The starting design was an antibody Fv directed against a phage protein.

Target sequence: MTMICAKEFAEWLRHRFSSDTKGVSLTREDVNHLTGRQRLDPGFVNDVHYELMQYGMAFVTDTSRENFYLIPVSQAENWRERLEYHFEKELFCNIIPIEKSG

Starting design: VH: QVQLVQSGAEVKKPGASVKVSCKASGYTFTSHNMHWVRQAPGQGLEWMGYIYKDDGSANYHQNFKDRVTMTRDTSISTAYMELSRLRSDDTAVYYCARGHSSALLVFLFEPWGQGTTVTVSS VL: DIVMSQSPSSLSASVGDRVTITCKSSQSVTDDFVQMKFLAWYQQKPGKSPKLLIYWGSKLYSGVPDRFSGSGSGTDFTLTISSLQPEDFATYYCQQYYTGATFGQGTKLEIK

Structure prediction before any mutation:
């Protein structure tokens, strides 16, 4: 499989999961398979996240980088609480919580 | 080992309701969606809907959405499917089936419950 | 919904035979961008629940004997049993999992 760039992967994720309004989770193996990559550096993950923000979506991982989360920005606080409760870890990606700005 | 154990067979009259239970063991109950699939005698498999793992909300196939209710009780790791206003063509074996945890494989089913036969006759 | 059509609806074969079962979808269940085939095969023995055999079009599920294989892409897929065994008497279903879940009508395999 040809390795795909962050913009292409972000657009594929948006199209594929457009009806999943509560968010989805993917394993690192899933993301590696989808992107044709053996390793996922934080730069790639941040770039995917940046590309998705224009569509109201976030792409984040935990500090272990074993799980990745495609979530609507409106759900970001709910997912942050769940990840911190279960994993005692912070999200890697820079998420700008919309609700905190209000 | 992962197991899904369903409630026993039911005989119902047209117009009644049936509620089938599915008790899960061997995994974290809320880590996977729970699906319901039915099979009429001598027929293929028909997907009915699922319970979303994160919040217990339900998603129904259009053919069933007016008559089916799917719920769960996470304290006893049990999912339920209730079908109302039963007709004779609802006679089938009803299965619960665990969806895969990956979003790529959410509609891939493993394992399945043993099935619950529901017979609707006058 | 994506309609899945199987052929044949039934067949009889002898132990040791090579058998093939085909499955056709009403639209592609292969995502060409990520090169993934959202197609599975299940085996169901009489009185039992379905058992997953193959997913991603060709990947064997854990514990499935290697005499089972899957092939195909786009809308056309094939399940092959290379050397039929007595325990393979069953009905076989294809299933797409690209958009929702829909199953073929089944192929009943009878052992002579």
């Amino acid at each position: 499989m040809t390795m795909i760039c962050a913009k292409e992967f972000a657009e594929w994720l948006r199209h594929r999961f457009s009806s999943d309004t509560k968010g989805v989770s993917l394993t690192r193996e899933d993301v590696n398979h989808l992107t044709g990559r053996q390793r996922l550096d934080p730069g790639f993950v941040n770039d995917v996240h940046y590309e998705l923000m224009q569509y109201g979506m976030a792409f984040v991982t935990d500090t272990s980088r074993e799980n990745f989360y495609l979530i609507p920005v409106s759900q970001a606080e709910n997912w942050r609480e769940r990840l911190e409760y279960h994993f005692e870890k912070e999200l890697f990606c820079n998420i700008i919580p919309i609700e905190k700005s209000g | 080992q992962v197991q899904l154990v369903q409630s026993g067979a039911e005989v119902k009259k047209p117009g009644a309701s049936v509620k089938v239970s599915c008790k899960a063991s061997g995994y974290t109950f809320t880590s996977h969606n729970m699906h319901w699939v039915r099979q009429a005698p001598g027929q293929g498999l028909e997907w009915m809907g699922y319970i979303y793992k994160d919040d217990g909300s339900a998603n129904y196939h259009q053919n069933f959405k007016d008559r089916v209710t799917m719920t769960r009780d996470t304290s006893i790791s049990t999912a339920y499917m209730e079908l109302s206003r039963l007709r004779s063509d609802d006679t089938a074996v009803y299965y619960c089936a665990r969806g895969h945890s990956s979003a790529l494989l959410v509609f891939l089913f493993e394992p399945w419950g043993q099935g619950t036969t529901v017979t609707v006759s006058s | 919904d994506i309609v899945m059509s199987q052929s044949p609806s039934s067949l009889s074969a002898s132990v040791g035979d090579r058998v093939t079962i085909t499955c056709k979808s009403s639209q592609s269940v292969t995502d060409d961008f990520v090169q993934m085939k959202f197609l599975a095969w299940y085996q169901q023995k009489p009185g039992k629940s379905p058992k997953l055999l193959i997913y991603w079009g060709s990947k064997l599920y854990s514990g499935v004997p290697d005499r089972f294989s899957g092939s195909g892409s786009g809308t056309d897929f094939t399940l092959t049993i290379s050397s039929l065994q007595p325990e393979d008497f069953a009905t076989y279903y294809c299933q797409q999992y690209y958009t929702g879940a829909t199953f073929g009508q089944g192929t009943k395999l009878e052992i002579k």

All structures and binding changes described here were computed, not measured. Numbering runs sequentially along each chain.

Heavy-chain CDR-H3 set Ala103 against target Phe17 and Val24, and Leu104 against target Leu26, Asp30 and Leu34. Heavy-chain Asp54 and Asp55 formed salt bridges with target Arg82 and Lys22, respectively. Light-chain CDR-L1 gathered around target Trp12 and Leu34, while light-chain Tyr98 lay against target Arg16.

## Variant 1

Here is what heavy-chain L104K and light-chain Y98W did to this binder: they sharply lowered predicted affinity. The complex could not be placed reliably. Lysine probably brought a poorly tolerated charge among the target's leucines, and tryptophan may have disturbed the fit at target Arg16. The starting design remained the parent.

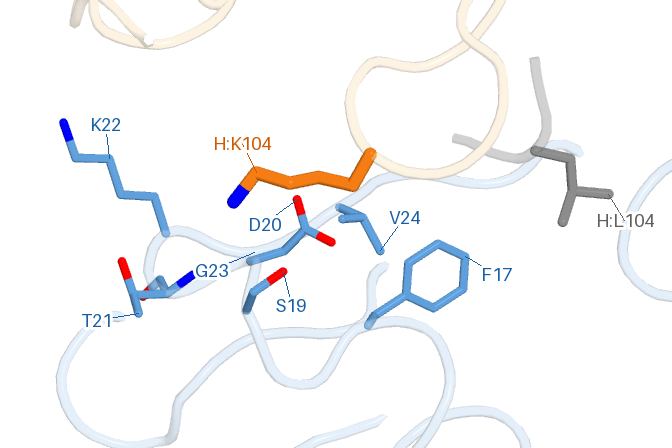
Heavy-chain L104K laid onto the parent's pose, with the old side chain gray, the new one orange, and target residues including Phe17, Lys22 and Val24 blue. Each close-up shows one of several predicted models, with close polar atoms joined by dashes; the text counts only contacts that most of the models share.

## Variant 2

Benchmarked against the parent, heavy-chain L104V with light-chain F33M ranked higher for predicted binding. Valine kept leucine's contacts and added target Trp12 and Phe17, suggesting that a compact side chain settled better into this hydrophobic patch. Methionine retained phenylalanine's packing on target Glu8 and Trp12 but lost Ile4. Light-chain Phe38 and Lys59 also gained packing on target Trp12 and His33, respectively. Both mutations were carried forward.

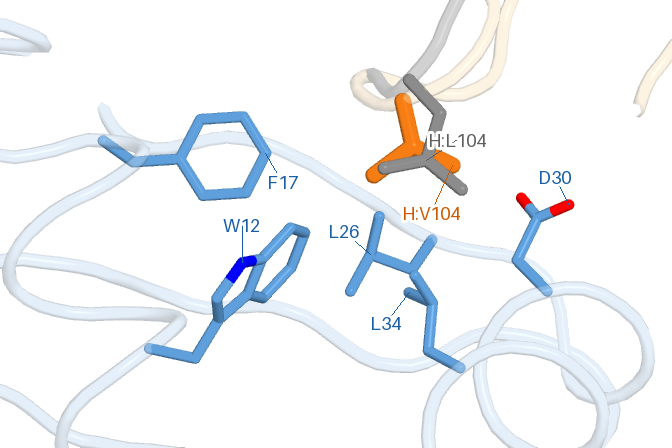
Heavy-chain L104V among target Trp12, Phe17, Leu26, Asp30 and Leu34.

## Variant 3

Heavy-chain V104W with light-chain Q35T and Y98T made predicted binding much weaker. No dependable structure emerged. Tryptophan was probably too bulky for valine's niche, and threonine lacked the tyrosine ring that could support target Arg16. The glutamine had only grazed target Thr2. The parent was retained.

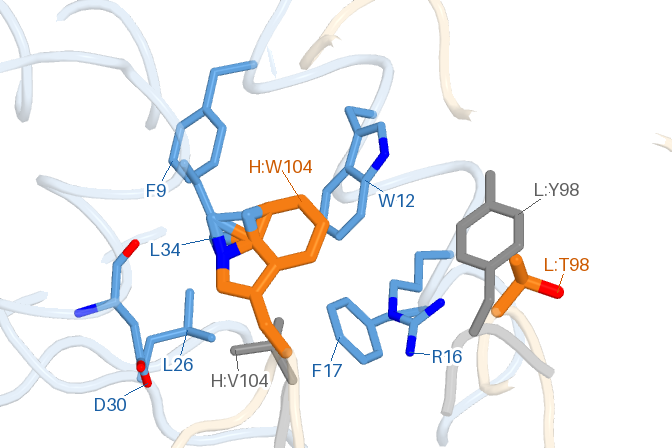
Heavy-chain V104W and light-chain Y98T with target residues including Trp12, Arg16 and Phe17.

## Variant 4

Light-chain D31F, F38L and Y98R together greatly lowered predicted affinity and were dropped. The binding geometry was uncertain. In the parent, light-chain Asp31 and Phe38 rested against target Trp12, with the aspartate making a hydrogen bond that a phenylalanine side chain could not supply. The new arginine may also have repelled target Arg16.

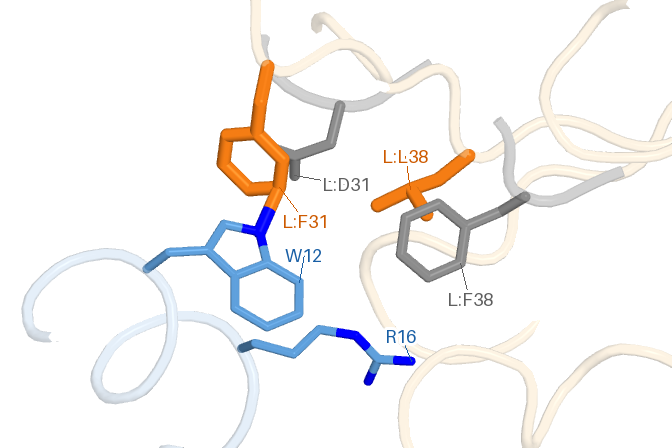
Light-chain D31F and F38L beside target Trp12 and Arg16.

## Variant 5

Compared with the parent, heavy-chain Y52D with S101P ranked higher for predicted binding. Aspartate lost tyrosine's faint contact with target Gly23, and proline, like serine, only brushed target Ser25. Nearby, heavy-chain Asp54 gained packing against target Arg82. Proline may have steadied CDR-H3, but the mutated residues' contacts did not explain the gain. This variant became the parent.

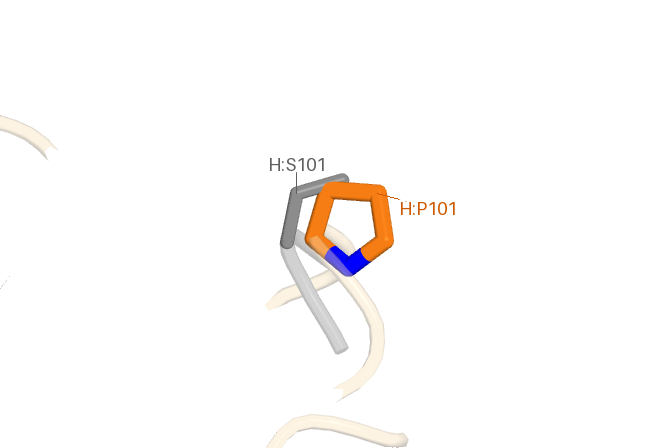
Heavy-chain S101P, with no target residue close enough to be drawn.

## Variant 6

Heavy-chain D54E and S102N with light-chain F38N made computed binding far weaker, so the parent stayed. No trustworthy pose was found. Longer side chains may have upset both the aspartate's salt bridge with target Arg82 and the serine's hydrogen bond to target Asp30. The light chain also lost a ring bordering target Trp12 and Arg16.

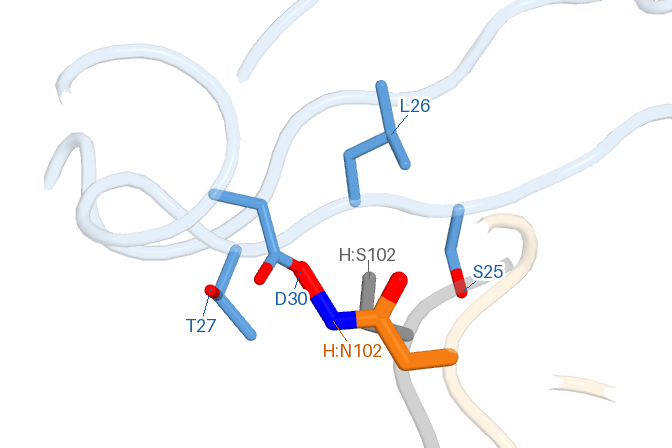
Heavy-chain S102N near target Ser25, Leu26, Thr27 and Asp30.

## Variant 7

Here is what heavy-chain H100S and E110D with light-chain M33D did: they raised predicted affinity. Neither heavy-chain position held a lasting target contact before or after. Light-chain Asp33 merely skimmed target Ile4 and Trp12, whereas methionine had packed against Glu8 and Trp12, and heavy-chain Asp54 lost its packing on target Arg82. These contacts left the improvement unexplained. All three mutations were carried forward.

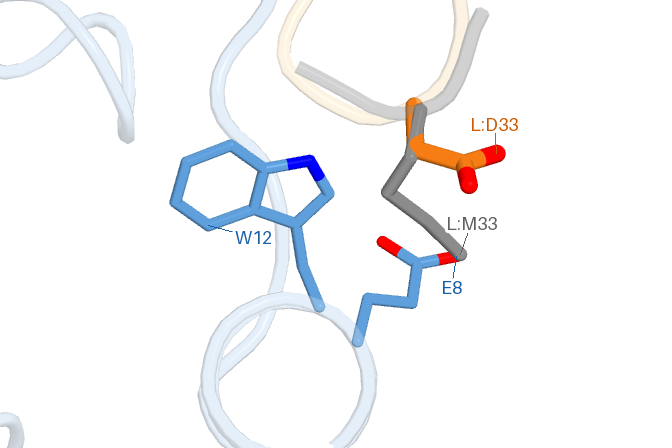
Light-chain M33D beside target Glu8 and Trp12.

## Variant 8

Benchmarked against the parent, heavy-chain F107Y with light-chain D33M ranked about equally for predicted binding. Methionine restored packing on target Glu8 and Trp12, while neither ring at heavy-chain position 107 engaged the target steadily. The extra contact brought no evident benefit, and neither mutation was kept.

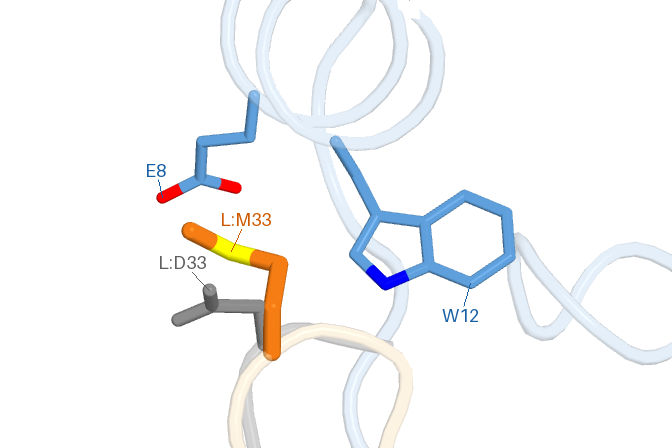
Light-chain D33M beside target Glu8 and Trp12.

## Variant 9

Heavy-chain D54Q with light-chain Y97N made predicted binding weaker. Glutamine traded a marginal contact with target Arg82 for equally faint ones with Lys22 and Gly23. Asparagine, like tyrosine, grazed target Arg16. Heavy-chain Ser57 gained a hydrogen bond to target Lys22 and light-chain Trp56 settled against target Glu29 and Asp30, but light-chain Lys59 lost its packing on target His33. Removing an acid near basic target residues may have contributed. The parent stood.

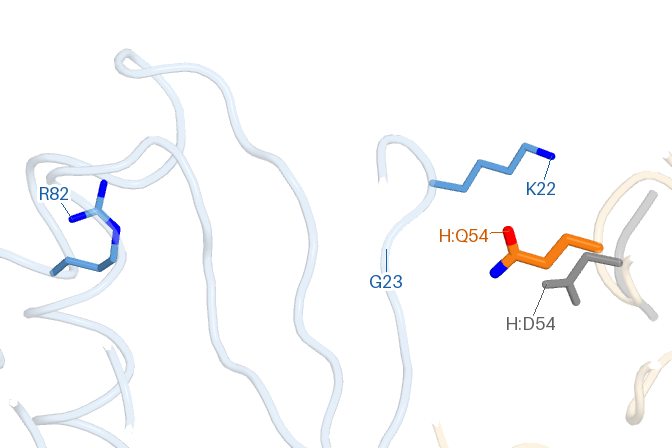
Heavy-chain D54Q near target Lys22, Gly23 and Arg82.

## Variant 10

Heavy-chain V106A and F107Y with light-chain D33M left predicted affinity essentially unchanged and were not adopted. Methionine again lay against target Glu8 and Trp12. Both heavy-chain positions lacked stable target contacts before and after, which may explain their tolerance.

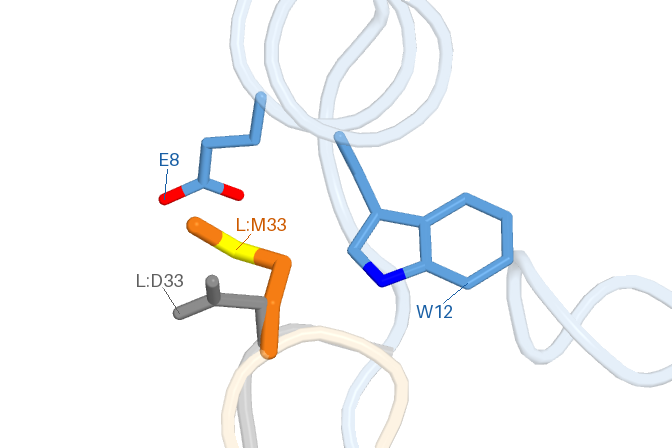
Light-chain D33M with target Glu8 and Trp12.

## Variant 11

Set against the parent, heavy-chain V106A with light-chain D33M ranked about level for computed binding. Alanine, like valine, had no steady target partner, and methionine recovered the same packing. Omitting heavy-chain F107Y thus made little apparent difference. The parent was kept.

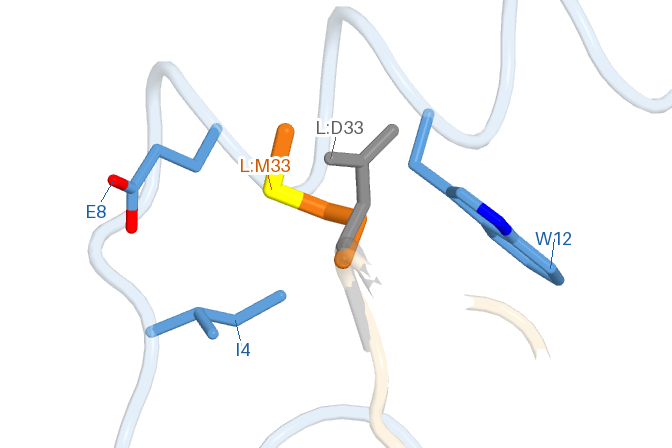
Light-chain D33M near target Ile4, Glu8 and Trp12.

## Variant 12

Heavy-chain D54Y with light-chain V34L made predicted binding much weaker. Tyrosine left target Arg82 to lie against Lys22, Gly23, His86 and Phe87, with a backbone hydrogen bond to His86. Leucine kept valine's contacts with target Trp12 and Leu34 and added Ile4. Despite further gains at target Lys22 and Arg16, light-chain Lys59 no longer packed against target His33. The lost acid or crowding in CDR-L1 may have outweighed the new contacts. Both mutations were discarded.

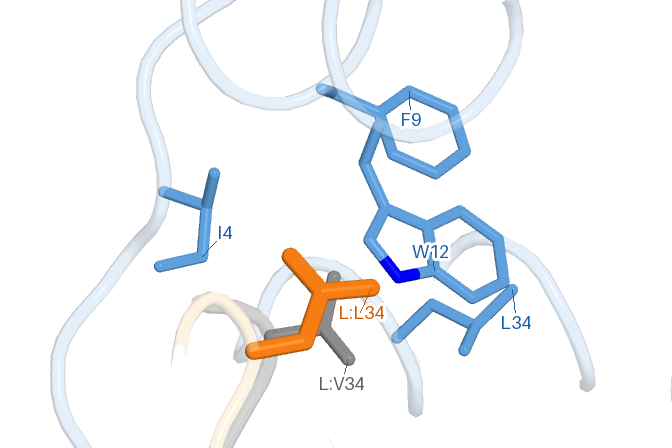
Light-chain V34L among target Ile4, Phe9, Trp12 and Leu34.

## Variant 13

Here is what heavy-chain S57D and A58T did: they kept predicted affinity about the same. Aspartate formed a salt bridge with target Lys22 where serine had no steady contact, and threonine, like alanine, stayed unengaged. The bridge perhaps added little because heavy-chain Asp55 already paired with that lysine in the parent, which was retained.

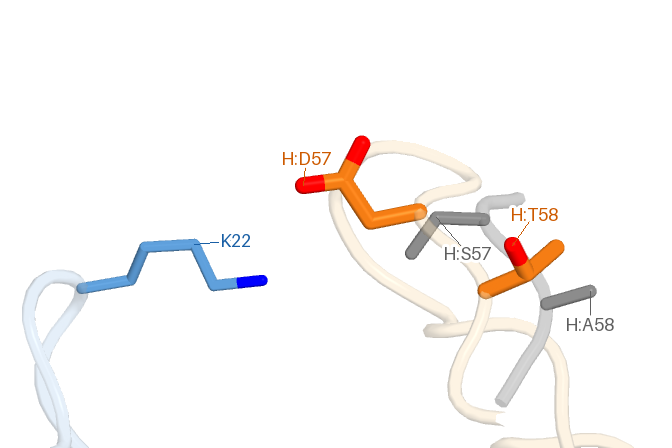
Heavy-chain S57D and A58T near target Lys22.

## Variant 14

Relative to the parent, heavy-chain L105N with light-chain W56P ranked lower for predicted binding. Two glancing contacts became firmer: asparagine hydrogen-bonded to target Asp30, and proline pressed against target His33. Light-chain Gln35 gained a backbone hydrogen bond with target Leu34, but light-chain Lys59 again lost its packing on target His33. Removing two large hydrophobic side chains may have left the loops less supported. Neither mutation was kept.

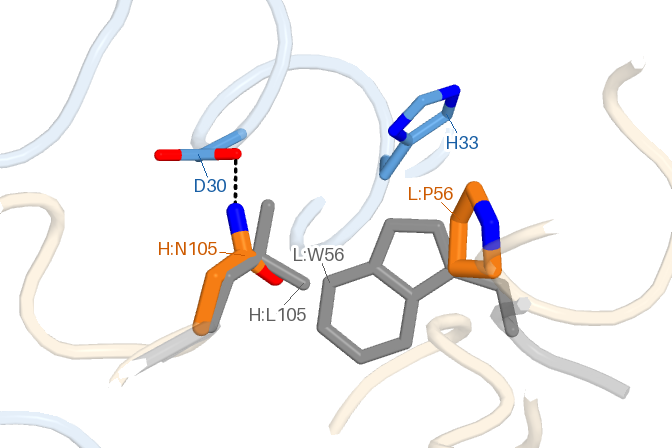
Light-chain W56P and heavy-chain L105N beside target Asp30 and His33.

## Variant 15

Heavy-chain K53P with light-chain D33M and Q35G made predicted binding no appreciably different. Neither lysine nor proline held onto the target, glycine gave up only a fleeting touch on target Thr2, and methionine returned to target Glu8 and Trp12. These positions appeared peripheral, and the parent stayed.

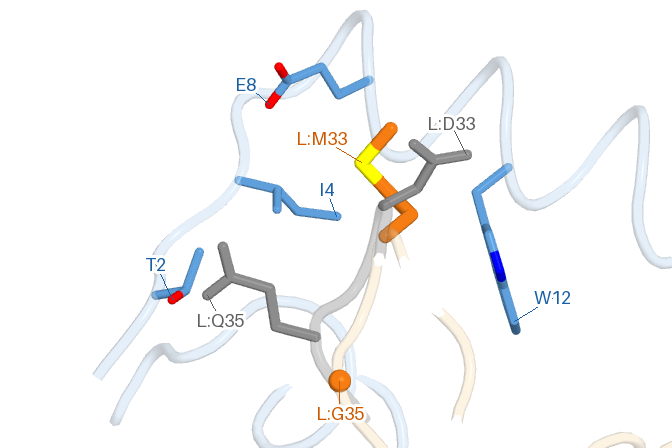
Light-chain D33M and Q35G near target Thr2, Ile4, Glu8 and Trp12.

## The final design

Variant 7 was the overall best, ranking far above the start for predicted binding. It carried heavy-chain Y52D, H100S, S101P, L104V and E110D, plus light-chain F33D.

Final design: VH: QVQLVQSGAEVKKPGASVKVSCKASGYTFTSHNMHWVRQAPGQGLEWMGYIDKDDGSANYHQNFKDRVTMTRDTSISTAYMELSRLRSDDTAVYYCARGSPSAVLVFLFDPWGQGTTVTVSS VL: DIVMSQSPSSLSASVGDRVTITCKSSQSVTDDDVQMKFLAWYQQKPGKSPKLLIYWGSKLYSGVPDRFSGSGSGTDFTLTISSLQPEDFATYYCQQYYTGATFGQGTKLEIK

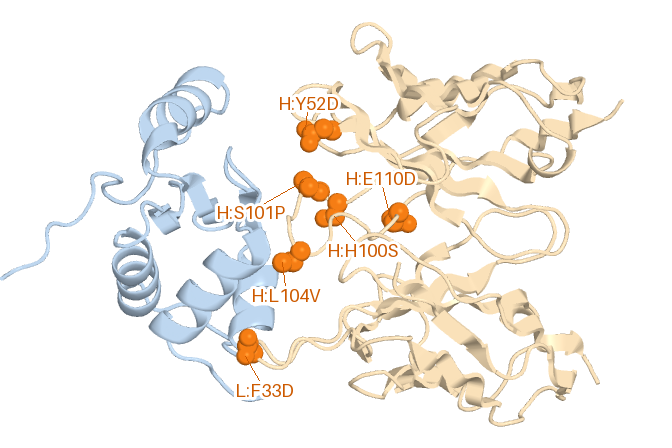
The whole final complex, with the target pale blue, the binder pale orange, and side chains that differ from the start as orange spheres.

The predictions favored a compact hydrophobic CDR-H3 tip. Heavy-chain Val104 sat among target Trp12, Phe17, Leu26 and Leu34, while heavy-chain Ala103 paired its backbone with target Ser25. The light chain extended this surface with nonpolar Val34 and Met36 around target Leu34, and aromatic Tyr98 on target Arg16.

Around that core, the favored design offered matched polar partners: heavy-chain Ser102 for target Asp30, heavy-chain Asp55 for target Lys22, light-chain Asp31 for target Trp12, and light-chain Lys59 for target Glu29 and His33.

Because mutations came in groups, individual effects remained inferences. Added contacts at light-chain position 33 or heavy-chain position 57 brought no clear gain. The predictions favored avoiding lysine or a bulky ring at heavy-chain position 104, and leaving heavy-chain Asp54 and light-chain Phe38 and Tyr98 in place.